Client: My target is a Phaseoleae protein, the pentacotripeptide-repeat region of a PRORP domain-containing protein: MPISTRNVVAWNVMISGHAKRGHYQEALAFFRQMSKHGVKSSRSTLASVLSAIASLAALHHGFLVHALAIKQGFDSSIYVASSLINMYGKCAMLDAARQVFDAISHKNLIVWNTMLGIYSQNVYLSNVMELFSDMTICGVHPDEFTYKL

My starting design is a 66-residue minibinder: MRSRFREYIKFQIPVASRSSSPGSRRALERFERLLRVIEDSEENDDDDDKVDELLSEIIQRAFADL

The two are predicted to dock like this:
């Protein structure tokens, strides 16, 4: 199995590391370089990139990464979908966040909590109540983190 | 899949049109270019490579401004 300097894991470590430290523009600069070198993004790549975009509220860059996720077939991934939901929430695009949420076939607790957090953060209390009810109806039980939202 | 990607791109055109900001104008141009390539290549050989190349170019240019 060939290993090269274009290894997606090495790029992801750089992108994730900068994103976690609040160096959002640096993380996105590494993503751009990764693309210029022809290295295909992984789910981890897109999740880290979307986190940085969310923190910068760079909505139009978010639209492009969303398109890339769909083209690569990663939009069904819970990790990528949760990152998209969070990005749209941070950009005040609640309808877009909800559309991503609705498209997920098998929502886990993380997905429900992400959407609940967006509604709570934006003080949409009726939506919080409805989502909490839907969560329970779907058999997904709130945890300690859910109640802090 | 090609149809989910096309539907997403088609959806973004009205979204970008709601604002006359420079960022929204650029987004509209980008999505219109993508849609034209998708539609031009649908009837014969699946040119996913052309769509991938255009999307990569668009991303690289957009992220250079960031």
């Amino acid at each position: 199995m060939p290993i090269s300097t274009r290894n997606v894991v090495a790029w992801n470590v750089m992108i994730s590391g900068h994103a976690k430290r609040g160096h959002y523009q640096e993380a996105l600069a590494f993503f751009r370089q990764m693309s210029k070198h022809g290295v295909k993004s992984s789910r981890s790549t897109l999740a880290s990139v979307l986190s940085a975009i969310a923190s910068l509220a760079a909505l139009h860059h978010g639209f492009l990464v969303h398109a890339l996720a769909i083209k690569q077939g990663f939009d069904s991934s819970i990790y990528v979908a949760s990152s998209l939901i969070n990005m749209y929430g941070k950009c005040a695009m609640l309808d877009a966040a909800r559309q991503v949420f609705d498209a997920i076939s098998h929502k886990n607790l993380i997905v429900w909590n992400t959407m609940l957090g967006i509604y709570s953060q934006n003080v949409y209390l009726s939506n919080v109540m409805e989502l909490f009810s839907d969560m329970t109806i779907c058999g997904v039980h709130p945890d300690e983190f859910t109640y802090k939202l | 899949m090609r149809s989910r990607f096309r539907e997403y791109i088609k959806f973004q055109i009205p979204v970008a049109s709601r604002s006359s900001s420079p960022g929204s104008r650029r987004a509209l141009e980008r999505f219109e270019r993508l849609l034209r390539v998708i539609e031009d290549s649908e009837e014969n050989d699946d040119d996913d490579d052309k769509v991938d190349e255009l999307l990569s170019e668009i991303i690289q240019r957009a992220f250079a401004d960031l």

Where do they meet?

Consultant: On a mostly helical surface of the target. Binder helix 1 lies along target F63, H66, A67 and I70, while helix 2 reaches H60. Helix 3 runs from target K71 across L68 and L64 to a pocket around L28 and F31. All structures here are computed, and each effect on binding is a judgment from a modelled interface, not a measurement.

Client: Take the starting design as the incumbent, the best so far. True or false: with V15->Y, G23->V and A64->E, the binder no longer binds as well.

Consultant: True, it is predicted to bind less well. Y15 keeps valine's contact with target F63 and adds M93, V23 settles against H60, and E64 gains a salt bridge to R32. These added contacts don't explain the loss.

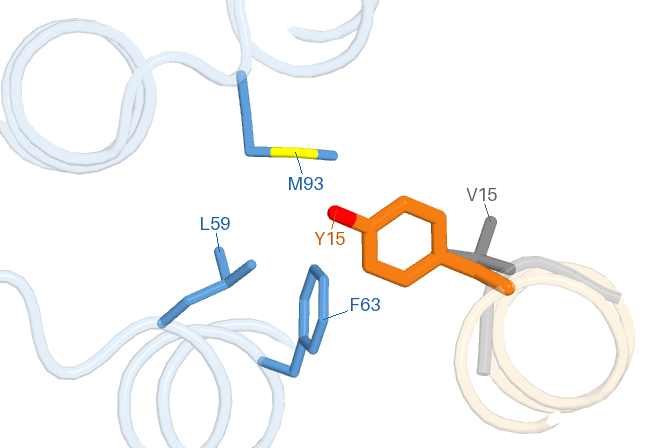
V15->Y near target L59, F63 and M93, with the old side chain gray, the new one orange and target residues blue. In every panel, a dashed line is a polar contact in that particular model; only those that persist from model to model count as bonds in the text.

Client: Would D52->S make a stronger or a weaker candidate?

Consultant: Weaker, the prediction suggests. In helix 3, D52 forms a salt bridge with target K71. Serine offers only a hydrogen bond, so the negative charge probably matters.

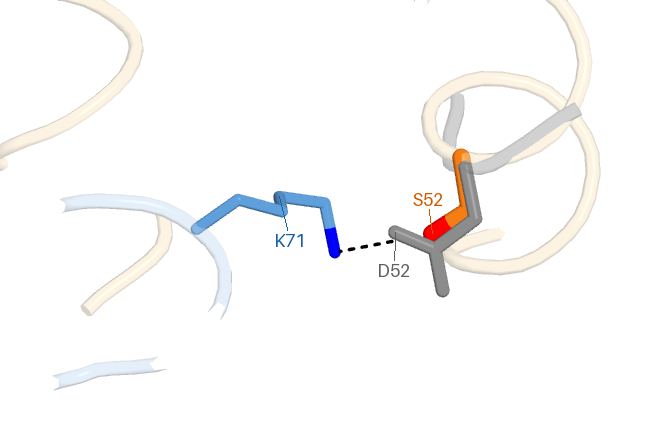
D52->S beside target K71.

Client: My colleague thinks M1->A, Y8->L and F63->I together bind more poorly. Is that so?

Consultant: Yes, far more poorly by prediction, with no reliable pose. M1 only grazes the target, but Y8 lies against H66, A67 and I70 and hydrogen-bonds to the backbone of target F63. The binder's own F63 fills the pocket of target L28, F31, R32, I53, H61 and V65. Losing either ring could be responsible.

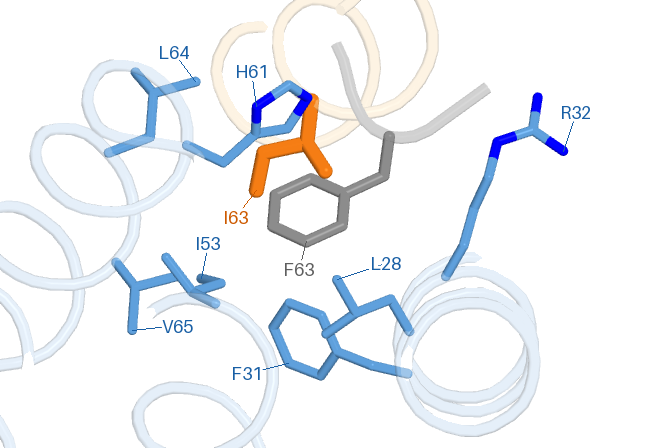
F63->I overlaid on the earlier pose, among target L28, F31, R32, I53, H61, L64 and V65.

Client: What is the net effect of Q60->L?

Consultant: None is predicted. Leucine keeps this helix 3 position's backbone hydrogen bond to target R32 and its contacts with S35 and K36, and adds packing on R32. The glutamine amide seems dispensable.

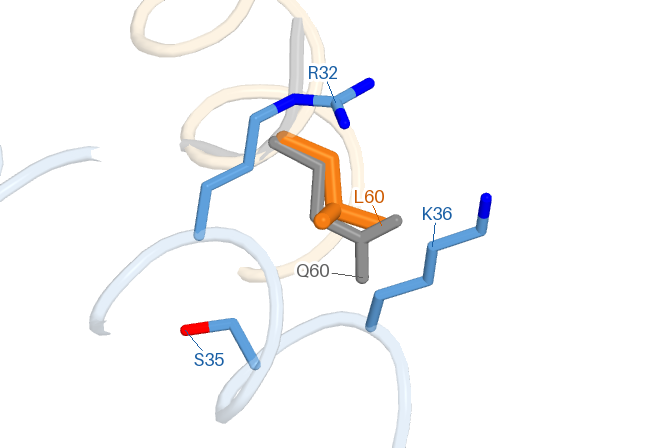
Q60->L with target R32, S35 and K36.

Client: Tell me whether A16->L gains or loses affinity.

Consultant: It gains predicted affinity and becomes the incumbent. In helix 1, A16 has no consistent contact, whereas leucine reaches target F63 as binder V15 lets go of it. Binder L55 also picks up K71. The longer hydrophobic side chain probably covers the target's ring better.

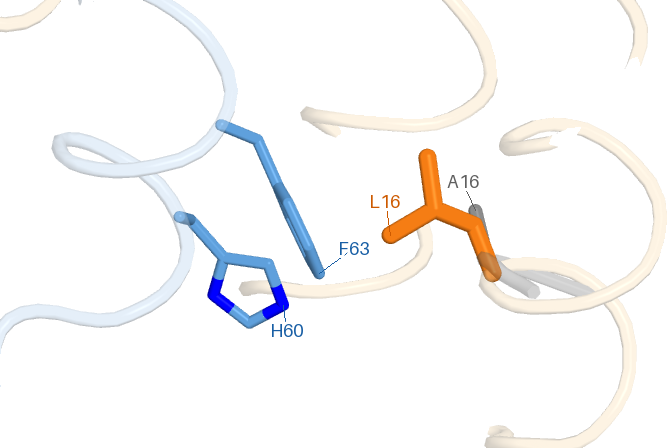
A16->L near target H60 and F63.

Client: True or false: with F63->W, the binder falls short of this incumbent.

Consultant: True, by a wide computed margin. No dependable pose emerges. Tryptophan is aromatic too, but may be too bulky for the pocket that phenylalanine fills.

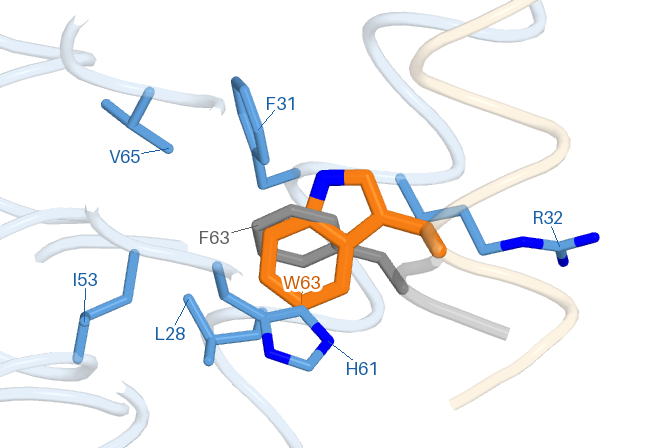
F63->W overlaid on the earlier pose, among target L28, F31, R32, I53, H61 and V65.

Client: Is a candidate with Y8->F, D52->S and F63->W stronger or weaker?

Consultant: Much weaker, as modelled. W63 occupies the pocket here, gaining target L64 but missing I53. F8 gives up the incumbent's hydrogen bonds to target Y88 and the F63 backbone, and K71 loses its salt bridges to binder positions 48 and 52. Two of these mutations already fare poorly alone.

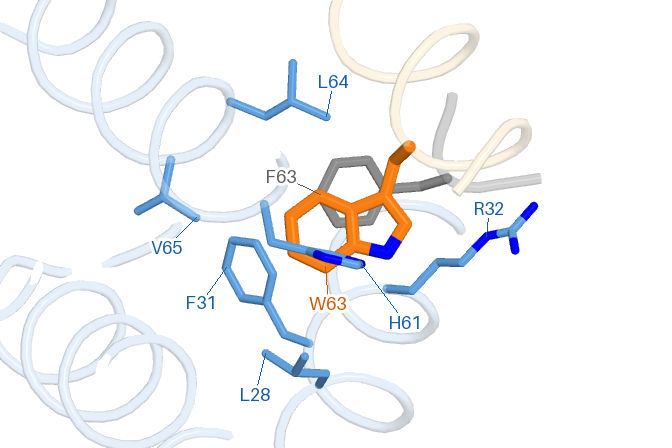
F63->W with the old binder overlaid on the new pose, among target L28, F31, R32, H61, L64 and V65.

Client: My colleague expects poorer binding from Y8->F, I58->A and I59->V. Do you agree?

Consultant: Yes, the predicted loss is large. F8 again lacks both hydrogen bonds. In helix 3, A58 still touches target L64, but V59 exchanges L68 for S35 and L64, and binder F63 slips off V65. Smaller side chains may loosen the hydrophobic packing, though their share is uncertain.

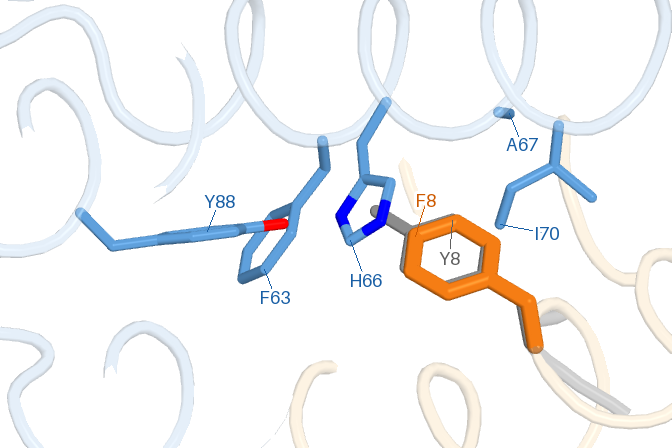
Y8->F with target F63, H66, A67, I70 and Y88.

Client: What is the net effect of Q12->D, G23->V and D52->R?

Consultant: A large predicted loss, with no trustworthy pose. D12 puts a charge where glutamine rests on target F63, and R52 turns K71's acidic partner into a like charge. Either could hurt, and V23, near target H60, cannot be cleared.

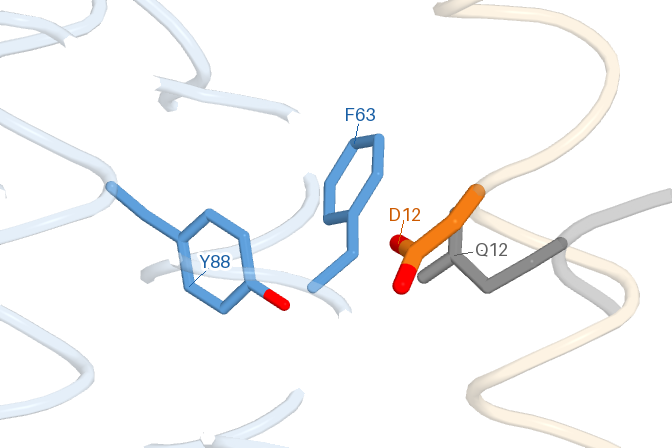
Q12->D near target F63 and Y88.

Client: Does Y8->F alone gain or lose affinity?

Consultant: It loses predicted affinity. The ring still lies on target H66, A67 and I70, but without the hydroxyl, the hydrogen bonds to Y88 and the F63 backbone disappear. They seem useful in this incumbent.

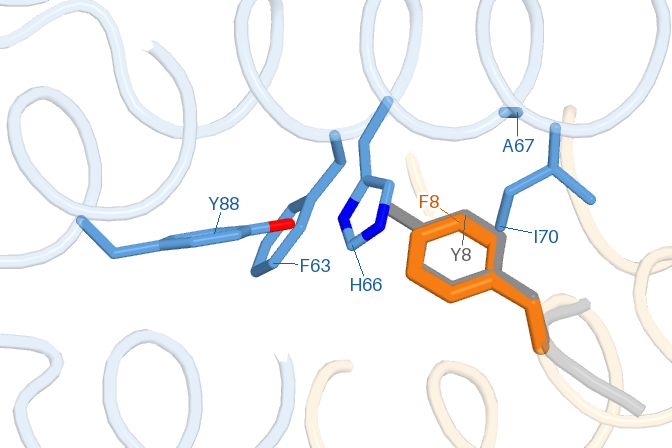
Y8->F beside target F63, H66, A67, I70 and Y88.

Client: True or false: Q60->S weakens binding.

Consultant: False; it is expected to bind just as well. Serine keeps the K36 contact and the bond to target R32, which uses the backbone and so needs no particular side chain. Binder Y8 loses its bond to Y88 at no evident cost.

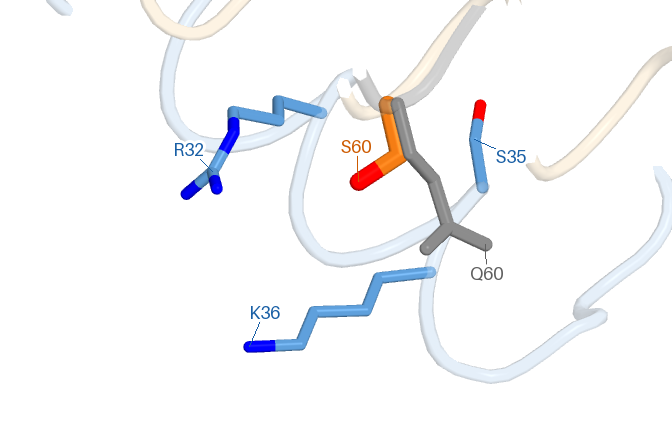
Q60->S with target R32, S35 and K36.

Client: Would F5->V, S24->F and F31->E be stronger or weaker?

Consultant: Far weaker, the prediction says. V5 no longer reaches target A67. In helix 2, F24 trades a hydrogen bond to target H60 for contact with L59, and E31 largely withdraws from target F63. A charge beside that hydrophobic patch is a plausible culprit, but it isn't isolated.

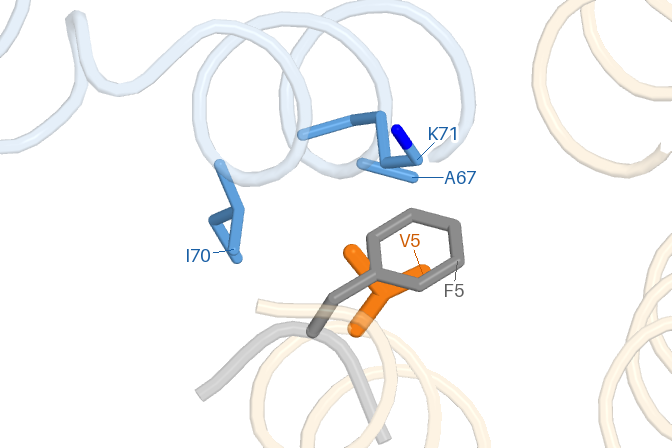
F5->V with target A67, I70 and K71.

Client: Is my colleague correct that F5->Q binds more poorly?

Consultant: Yes, going by the prediction. F5, in helix 1, covers target A67, I70 and K71. Glutamine keeps the latter two and hydrogen-bonds to the A67 backbone, while binder L55 loses K71. A polar bond apparently cannot replace the ring's broad nonpolar surface.

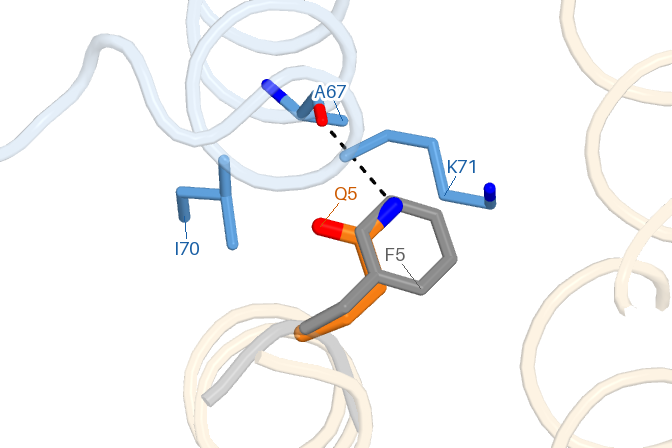
F5->Q beside target A67, I70 and K71.

Client: What is the net effect of P14->R, G23->R and Q60->L?

Consultant: A net gain in predicted binding, so this becomes the incumbent, with L16 retained. L60 adds packing on target R32 and S35, though that mutation was neutral alone in the starting design. Position 14 still has no consistent contact, and position 23 still only brushes H60. Replacing proline and glycine may steady helices 1 and 2, but no single mutation can take the credit.

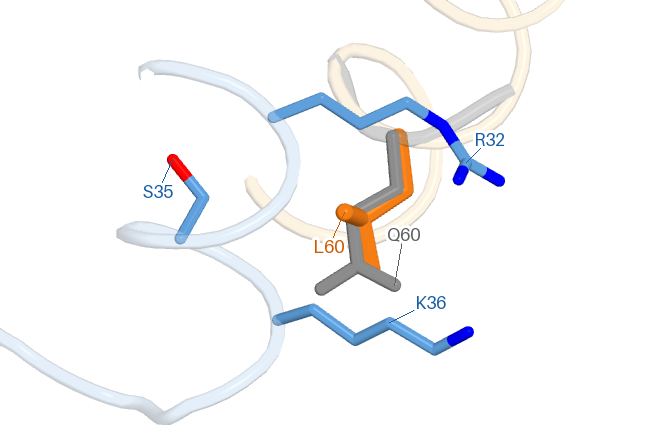
Q60->L beside target R32, S35 and K36.

Client: Tell me whether Y8->H, R23->M and F63->L gain or lose affinity.

Consultant: They lose a great deal of predicted affinity. H8 keeps its packing but drops the hydrogen bond to the target backbone, while M23 rests on H60. Binder L63 touches only target F31 and L64, against phenylalanine's broad reach, so an underfilled pocket is a likely contributor.

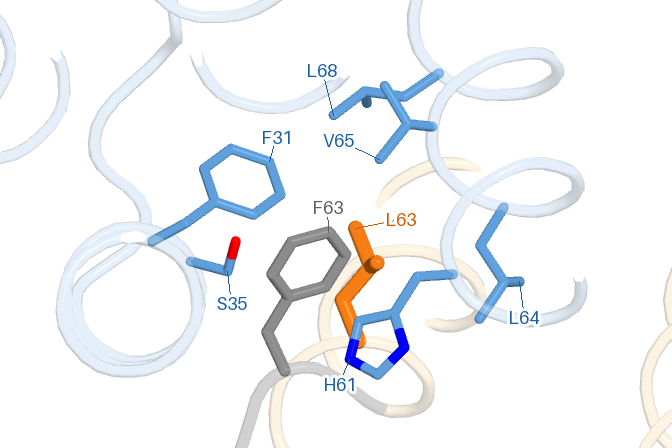
F63->L with the old binder overlaid on the new pose, among target F31, S35, H61, L64, V65 and L68.

Client: True or false: on this incumbent, Y8->F weakens binding.

Consultant: False; predicted binding is about the same. F8 keeps target H66, A67 and I70 and loses the bond to the F63 backbone. This incumbent has no Y88 bond to lose, which might explain the difference from before, although Q60->S shed that bond harmlessly. The hydroxyl's value seems to depend on context, and Y8 stays.

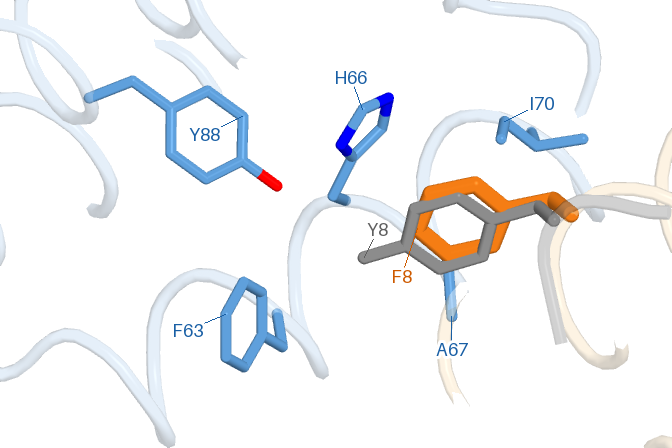
Y8->F among target F63, H66, A67, I70 and Y88.

Client: Which design is best overall?

Consultant: The one carrying P14->R, A16->L, G23->R and Q60->L, predicted to bind far better than the start, with a confidently modelled interface: MRSRFREYIKFQIRVLSRSSSPRSRRALERFERLLRVIEDSEENDDDDDKVDELLSEIILRAFADL

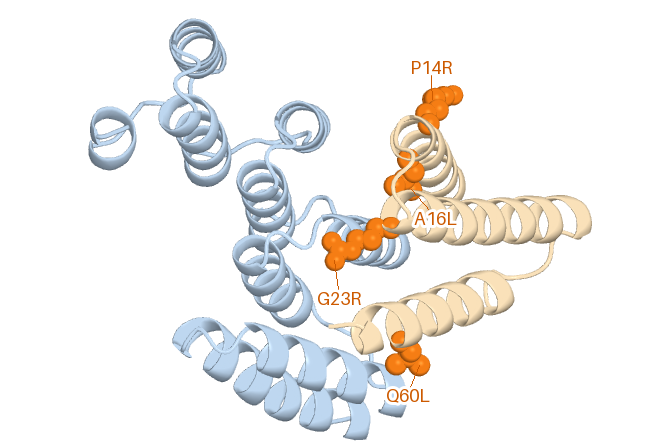
The final complex, target pale blue and binder pale orange, with side chains that differ from the start as orange spheres.

Client: So what does this target want from a binder?

Consultant: The predictions favor phenylalanine at binder position 63, in the pocket around target L28, F31 and V65. Tryptophan does badly there, as do the combinations containing leucine or isoleucine. They favor rings at positions 5 and 8 along target A67 and I70, with tyrosine the safer choice at 8. Target F63 and L64 suit hydrophobic cover from binder L16, F31, I58 and their neighbors, and K71 suits acidic partners at 48 and 52. Position 60 tolerates glutamine, leucine or serine, and the arginines at 14 and 23 are supported only as part of a combination.

The predictions argue against removing the charge at 52 or making position 5 polar. Less certainly, since the evidence comes from combined mutations, they discourage shrinking positions 58 and 59 or placing acids against target F63.